Student: What surface does the binder cover on this target, an SRPBCC family protein from Moraxellaceae?

Tutor: A largely nonpolar patch formed by one helix and the strands and loops beside it. The binder has 66 residues in two helices, and the second makes most of the contacts.

Student: Here are the starting sequences.

Target: MATITIQQRFAQSPEQVFAVLGTHAGLGACFAPLQVTRVQDSADTHYPDGVGSVRKMGIGSVTPLYEQVTEYEPNKFIEYVLINNPLIKHHVGRLIFTPAGTGTLLNYTIELEGKVPGSAPIILAGLKVGIVQGLKKLAKTL

Binder: SEREKEEARLTKEARELMPKMPKVFKEIPELEAAVGEDDADTQKLYVKAFKMAFELLNLEIQLSNL

Predicted structure:
């Protein structure tokens, strides 16, 4: 089991930050060159990107990945998992949006188990590069 | 078996990709220190690192599907 945690402070409120990161399209725009499409809506018509929704994610010609939202608390919390294989024992992403004064502290945690020894920490290190860059850019432009 | 041959192939691809990734990471400025979006060469390295992570994760998914 490998884990990374990314912390990003925003001057904007949890509602403002969640308005972007709480949607599949907003997440895709934040982490260029990631291409994100919602391919399944949530059963909750008020939050089509909520629980049960699925996003297809790709970068260039790499085979796309599919992630399903498993927990969705507006302005507070998102949890998602990879759904490409029900036998993957552990891959979970969590976003926690905490008020910090008039702003927000985001905690973004990713857990992963890989079959190839040493692969999970390296995968997570590369994901961290893209995620940190995207979050810092969002914090400057919101 | 065909499954064992495919597992060996995917494992070899993953093991060949893995050592290339830290070489890219070392060229990127300190992540915690924040990197400006104005440096185009650094942005290309971010994209390369992110893409390589997706490639290796895809190999892990394929191995899990065997």
């Amino acid at each position: 089991m490998a884990t990374i945690t990314i912390q990003q402070r925003f001057a904007q409120s949890p509602e403002q930050v969640f308005a972007v990161l709480g949607t599949h399209a907003g997440l895709g725009a934040c982490f260029a060159p990631l291409q994100v499409t919602r391919v399944q809506d949530s059963a909750d018509t008020h939050y089509p990107d909520g629980v049960g929704s699925v996003r297809k994610m790709g970068i260039g010609s790499v085979t796309p990945l599919y992630e399903q939202v498993t927990e969705y608390e507006p302005n507070k919390f998102i949890e998602y998992v990879l759904i490409n294989n029900p036998l993957i024992k552990h891959h979970v992403g969590r976003l926690i949006f905490t008020p910090a004064g008039t702003g927000t502290l985001l905690n973004y945690t990713i857990e992963l188990e890989g079959k190839v020894p040493g692969s999970a920490p390296i995968i997570l290190a590369g994901l961290k590069v893209g995620i940190v860059q995207g979050l810092k850019k969002l914090a400057k432009t919101l | 078996s065909e499954r064992e041959k495919e597992e060996a192939r995917l494992t070899k691809e993953a093991r060949e990709l893995m050592p290339k990734m830290p070489k890219v990471f070392k060229e990127i400025p300190e992540l915690e220190a924040a990197v400006g979006e104005d440096d185009a060469d650094t942005q290309k390295l971010y994209v390369k690192a992110f893409k390589m992570a997706f490639e290796l994760l895809n190999l892990e998914i394929q191995l899990s599907n065997l």

How should I read the outcomes?

Tutor: Every structure and outcome here is a computed view of the interface, and none is a laboratory measurement. Each trial makes replacements in the reference, meaning the best design so far, and is compared with it.

Student: The first trial takes binder Ala53 to Ser. What happens?

Tutor: It ranks about the same, so the starting design remains the reference. Ala53, in the second helix, lies against target Ile123, Gly126 and Leu127. Serine keeps those neighbors and hydrogen-bonds to the Ile123 backbone, which may offset the cost of burying a hydroxyl.

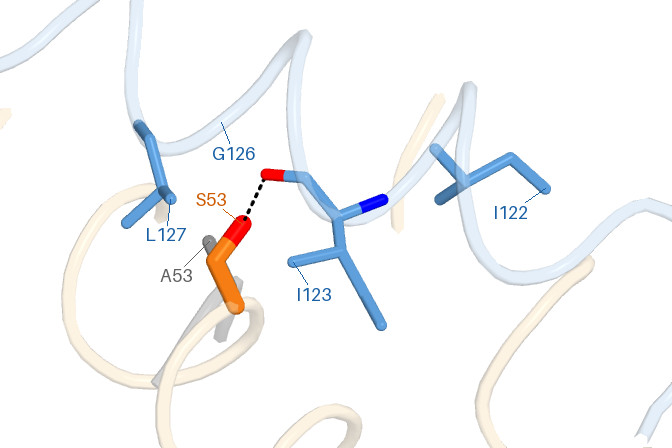
Ala53 to Ser near target Ile122, Ile123, Gly126 and Leu127, with the old side chain gray, the new one orange and target residues blue. The close-ups each come from a single predicted structure, whose polar contacts are dashed; the text follows the consensus of the predictions, so the two can differ.

Student: What about Phe54 to Val, next door?

Tutor: The ranking holds steady. The ring reaches target Leu34, Met57, Ile59, Leu65 and Leu127, while valine reaches only Leu65. The contacts don't explain why losing so much costs so little.

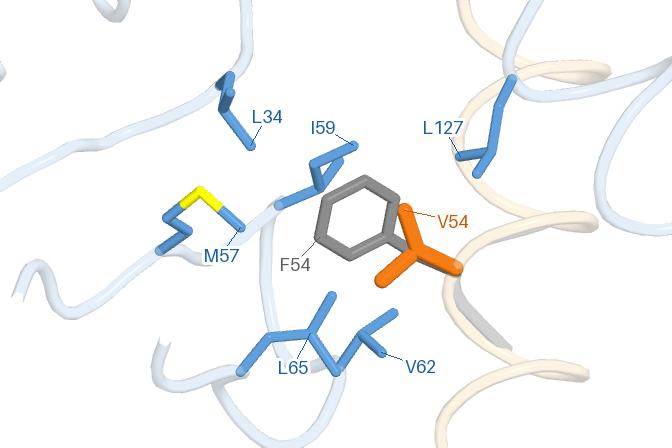
Phe54 to Val among target Leu34, Met57, Ile59, Val62, Leu65 and Leu127.

Student: And binder Leu57 to Phe?

Tutor: That comes out level with the reference. Leucine sits in a hydrophobic pocket of target Leu65, Leu82, Leu112 and Ile123. Phenylalanine keeps these and adds target His91, so the pocket seems to accept a ring without rewarding it.

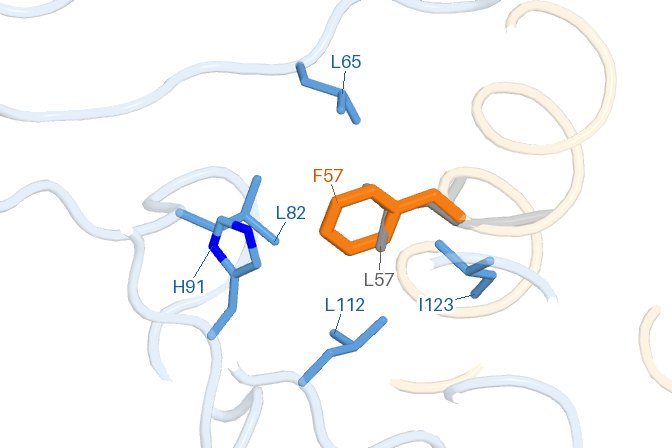
Leu57 to Phe among target Leu65, Leu82, His91, Leu112 and Ile123.

Student: How do Ala34 to Ile and Ala49 to Ile fare together?

Tutor: They rank neither better nor worse. In the first helix, Ala34 only grazes target Lys136, whereas isoleucine rests against Val132, Gln133 and Lys136. Position 49, in the second helix, meets target Val129 either way, but binder Ile28 loses that contact. Gain and loss may cancel.

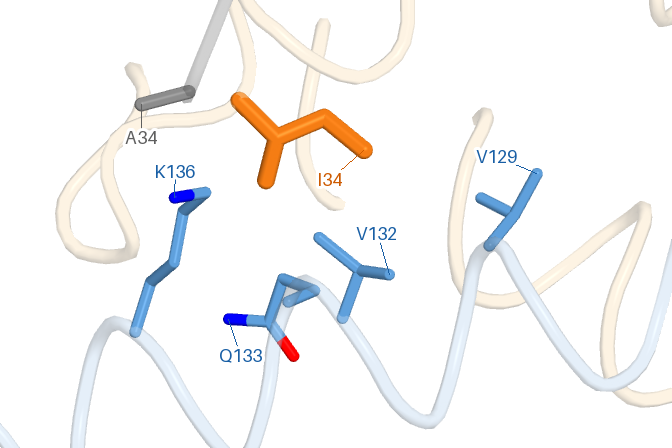
Ala34 to Ile near target Val129, Val132, Gln133 and Lys136.

Student: Next are Glu37 to Asp and Glu55 to Gly.

Tutor: The prediction shows no real change. Position 37, in the binder's connecting loop, has no lasting target contact with either acid. Glu55 leans on target Val62, which glycine hardly reaches, and binder Lys51 loses it too. Those contacts appear dispensable here.

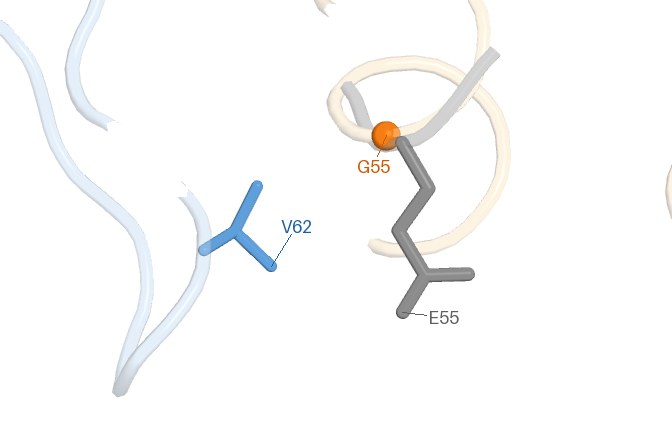
Glu55 to Gly beside target Val62.

Student: What do Ala53 to Phe and Asn65 to Leu do?

Tutor: The pair ranks far worse. Of alanine's neighbors, target Ile123, Gly126 and Leu127, the ring keeps only Gly126, and binder Ala49 loses target Val129. Near the binder's end, Asn65 brushes target Asn84 and Asn85, while leucine settles against Asn85. Crowding at 53 is plausible, but this trial cannot separate the replacements.

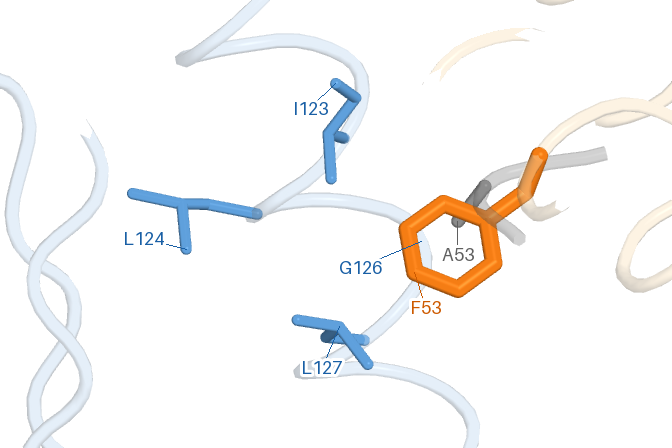
Ala53 to Phe near target Ile123, Leu124, Gly126 and Leu127.

Student: In the first helix, what about Ala14 to Glu?

Tutor: It ranks alongside the reference. Glutamate keeps alanine's contact with target Val116 and adds a hydrogen bond to target Ser119, while binder Leu56 loses touch with that serine. An extra hydrogen bond need not pay, perhaps because water can satisfy the same groups.

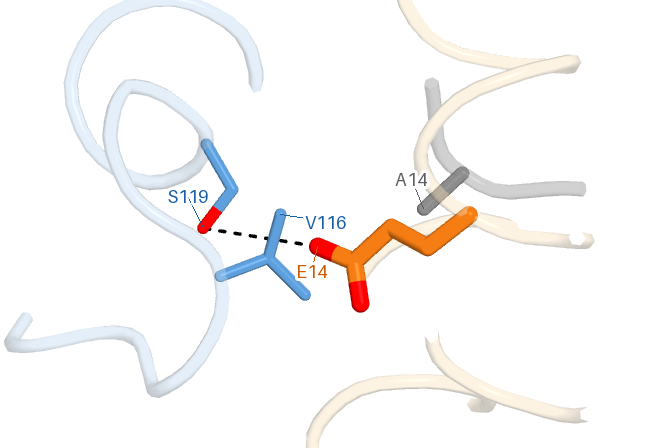
Ala14 to Glu beside target Val116 and Ser119.

Student: And Phe54 to Tyr?

Tutor: Again the ranking stays put. Tyrosine meets the same target residues, Leu34, Met57, Ile59, Leu65 and Leu127, and its hydroxyl finds no hydrogen bond on the target. Taken with valine, this suggests a tolerant position.

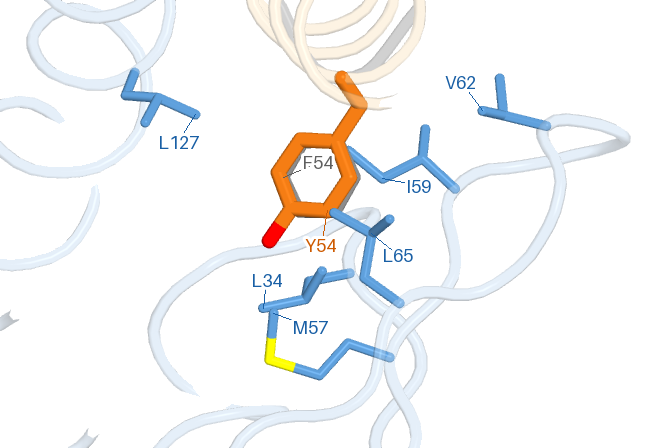
Phe54 to Tyr among target Leu34, Met57, Ile59, Val62, Leu65 and Leu127.

Student: What comes of Ala14 to Val with Leu56 to Tyr?

Tutor: They come out behind in the prediction. Valine touches target Val116 as alanine does. Leu56 lies along target Ser119, Ile122 and Ile123, but tyrosine loses Ser119, as does binder Met18. Since position 14 tolerates glutamate, the bulky ring is the likelier cause, though it isn't tested alone.

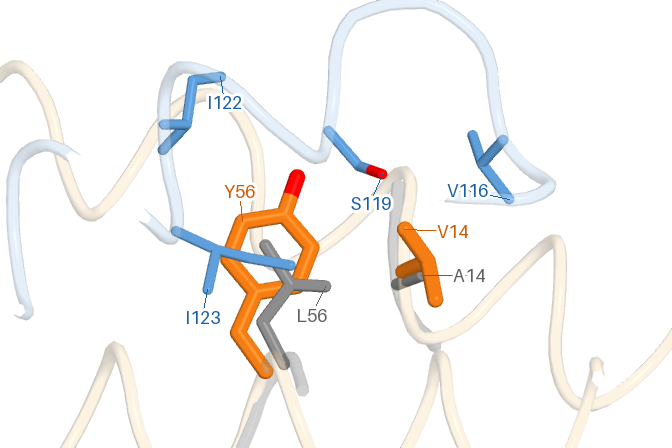
Leu56 to Tyr and Ala14 to Val near target Val116, Ser119, Ile122 and Ile123.

Student: How about Glu55 to Gln with Ser64 to Asp?

Tutor: This pair comes out ahead in the prediction and becomes the reference. Glutamine keeps the contact with target Val62 while removing a charge. Near the end of the second helix, Ser64 touches target Asn85 and Ile88, whereas aspartate touches Ile88, His90 and Lys115. Binder Leu63 loses its backbone hydrogen bond to that lysine. An acid may suit the lysine's positive charge, but neither replacement can be credited separately.

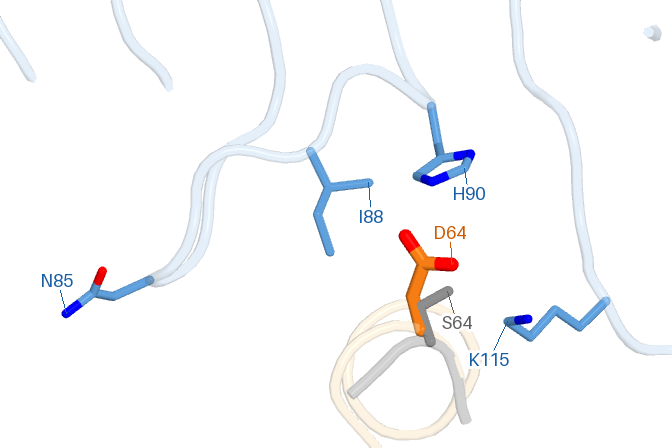
Ser64 to Asp near target Asn85, Ile88, His90 and Lys115.

Student: With Gln55 and Asp64 carried forward, what does Leu63 to Glu do?

Tutor: It ranks far worse, and the binder can no longer be placed reliably on the target. Leu63 only skims target Lys115 and Val116, so its contacts don't explain this. Another acid near binder Glu60 and Asp64 might crowd negative charge, but that is conjecture.

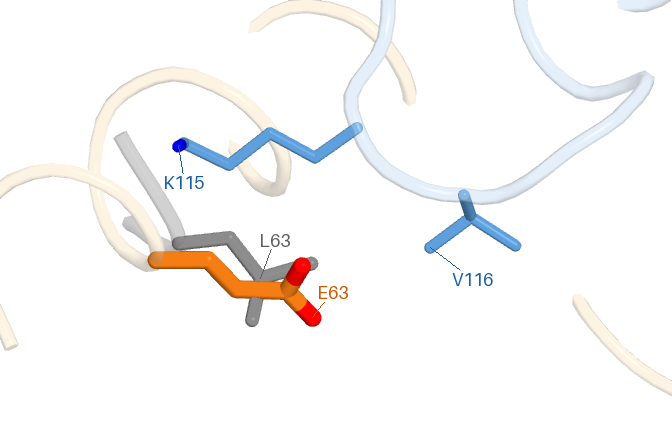
Leu63 to Glu near target Lys115 and Val116, with the variant laid onto the earlier design's pose.

Student: And binder Leu31 to Asp?

Tutor: There is no appreciable change in rank. Leu31, in the first helix, touches target Val129, while aspartate has no stable target contact. The leucine's contact is apparently not essential.

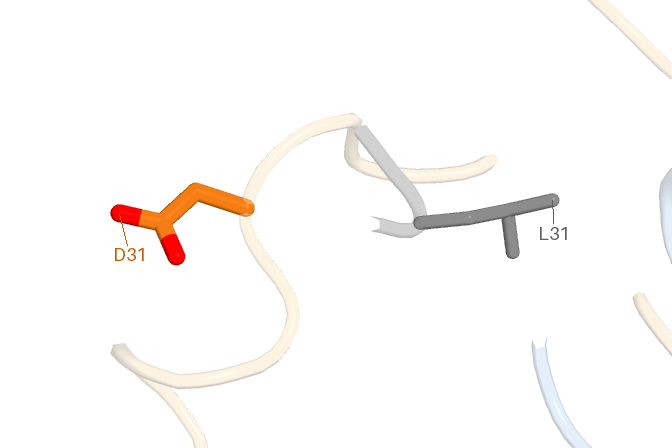
Leu31 to Asp, with the old binder laid onto the new pose and no target residue close enough to draw.

Student: What happens with Ala49 to Gly?

Tutor: The design ranks worse. Alanine's methyl rests on target Val129, but glycine only just reaches Gly126. Binder Phe25 shifts from Gly126 to Val129, and binder Ile28 from Val129 to target Lys128. Removing the methyl may loosen this cluster, and glycine also tends to destabilize helices.

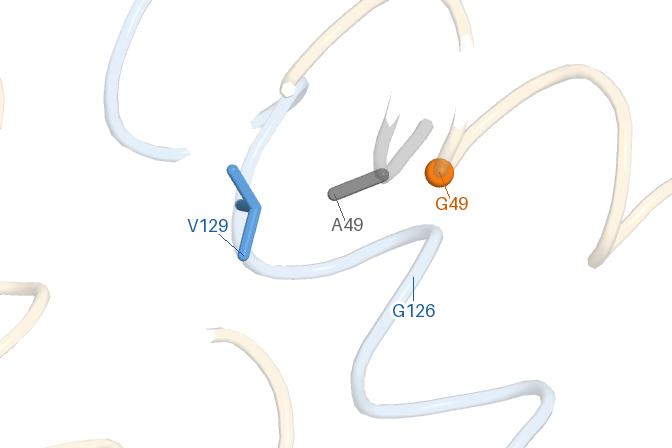
Ala49 to Gly near target Gly126 and Val129.

Student: What about Leu63 to Tyr with Asp64 to Thr?

Tutor: Together they fall far behind in the prediction. Tyrosine presses on target Lys115 and Val116 more than leucine does. Threonine keeps target Ile88 but trades His90 and Lys115 for Asn85 and Leu87, and binder Glu60 stops nestling against target Ser119. New contacts elsewhere, including a salt bridge from binder Glu32 to target Lys128, don't compensate. Either replacement could be responsible.

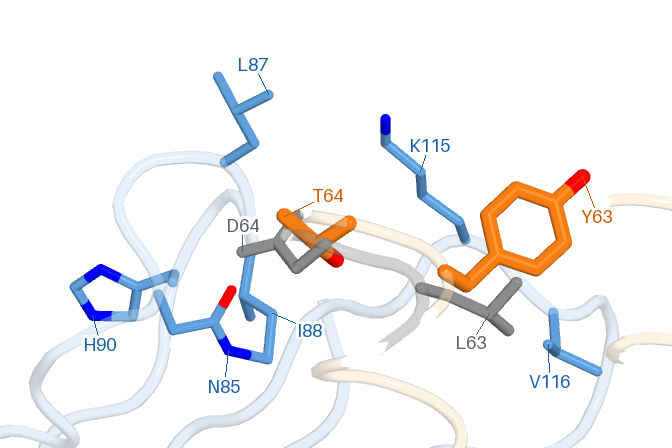
Asp64 to Thr and Leu63 to Tyr near target Asn85, Leu87, Ile88, His90, Lys115 and Val116.

Student: How does Leu31 to Met fare?

Tutor: It ranks better, so Met31 joins the reference. Methionine gives up leucine's contact with target Val129 and makes no steady one of its own. Meanwhile binder Glu37 gains a salt bridge to target Lys136, and binder Gln43 a hydrogen bond to target Lys137. Aspartate also loses Val129 without improving the rank, so that loss alone is no explanation. Methionine may act indirectly, by adjusting how the binder's helices and loop sit.

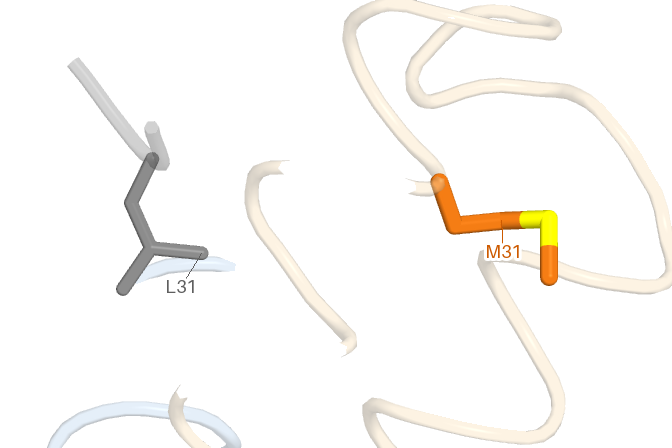
Leu31 to Met, with the old binder laid onto the new pose and no target residue near enough to show.

Student: And Ile61 to Leu?

Tutor: That comes out far behind. Ile61, in the second helix, fits against target Leu65, Leu82 and Asn84. Leucine loses Leu82, and the bond from binder Gln43 to target Lys137 disappears too. The two side chains are the same size but branch differently, so shape probably matters here.

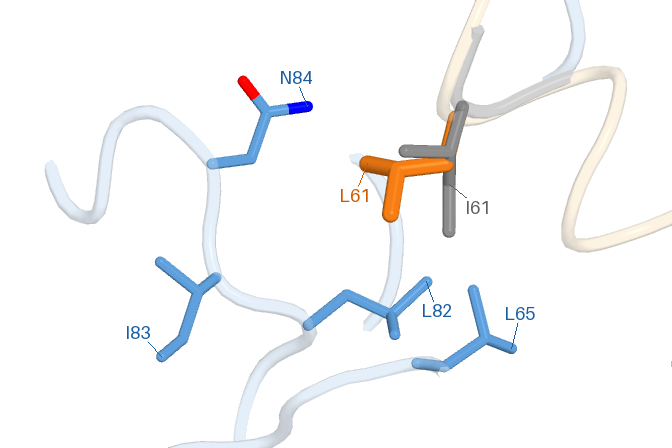
Ile61 to Leu near target Leu65, Leu82, Ile83 and Asn84.

Student: What does binder Leu57 to Met do?

Tutor: It ranks on a par with the reference. Methionine keeps target Leu65 and Ile123, gives up Leu82 and Leu112, and reaches Leu127. As with phenylalanine, a different hydrophobic side chain seems to serve equally well.

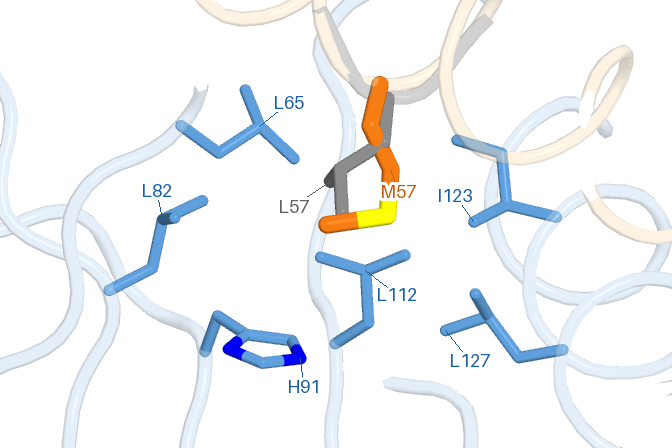
Leu57 to Met among target Leu65, Leu82, His91, Leu112, Ile123 and Leu127.

Student: How about Ala53 to Tyr?

Tutor: It comes out behind in the prediction. Tyrosine still meets target Ile123, Gly126 and Leu127, but its neighbors rearrange: binder Gln55 loses target Val62, binder Leu56 trades target Ser119 for Ile122, and binder Gln43 loses its bond to target Lys137. A large ring probably disturbs the close approach of the helices, which fits both serine's tolerance and the poor showing of the pair containing Phe53.

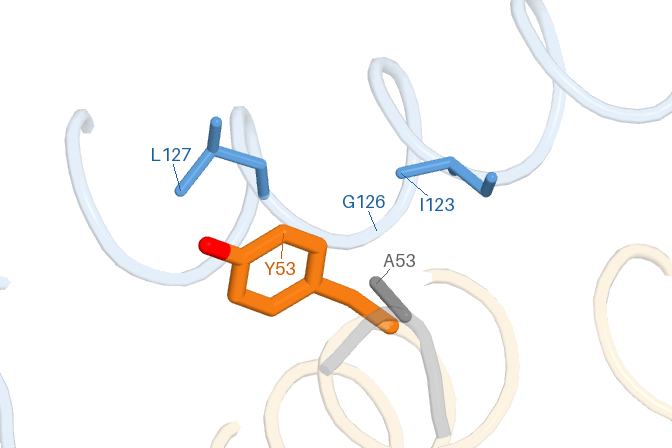
Ala53 to Tyr against target Ile123, Gly126 and Leu127.

Student: And Asn65 to Thr?

Tutor: The rank is essentially unchanged. Binder Asn65 hydrogen-bonds to the backbone of target Asn85, while threonine simply rests against Asn84 and Asn85. That bond seems optional.

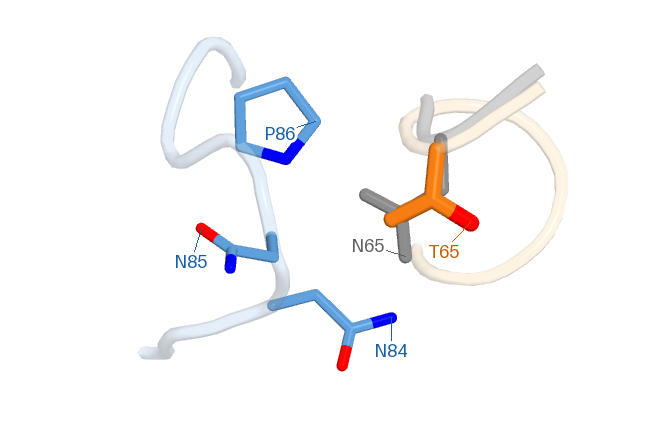
Asn65 to Thr near target Asn84, Asn85 and Pro86.

Student: Which design is best overall?

Tutor: The one carrying Leu31 to Met, Glu55 to Gln and Ser64 to Asp. It ranks far better than the start and its interface is predicted with confidence, though whether it really binds is unknown.

Its sequence: SEREKEEARLTKEARELMPKMPKVFKEIPEMEAAVGEDDADTQKLYVKAFKMAFQLLNLEIQLDNL

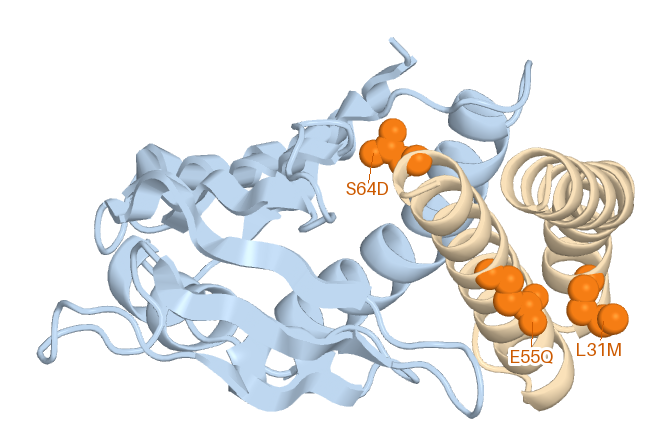
The whole final complex, with the target pale blue, the binder pale orange and side chains that differ from the start as orange spheres.

Student: So what does this target want from a binder?

Tutor: The predictions favor a helix laying nonpolar side chains into the patch, from binder positions 50, 53, 54, 56, 57 and 61. They favor a small residue at 53 against target Gly126 and isoleucine at 61 against target Leu82. Positions 54 and 57 accept several largely hydrophobic shapes, and 49 does better with alanine than glycine. Phe50 is never varied, nor are Asn58 and Glu60, which hydrogen-bond to target loops, so their importance rests on modelled contacts alone.

At the edges, the predictions favor methionine at 31, glutamine at 55 together with aspartate at 64, and keeping leucine at 63. They argue against tyrosine at 53, glycine at 49, leucine at 61 and glutamate at 63. Phenylalanine at 53, tyrosine at 56 or 63 and threonine at 64 are suspect, but only as members of pairs. Preserving the close fit appears to matter more than adding contacts.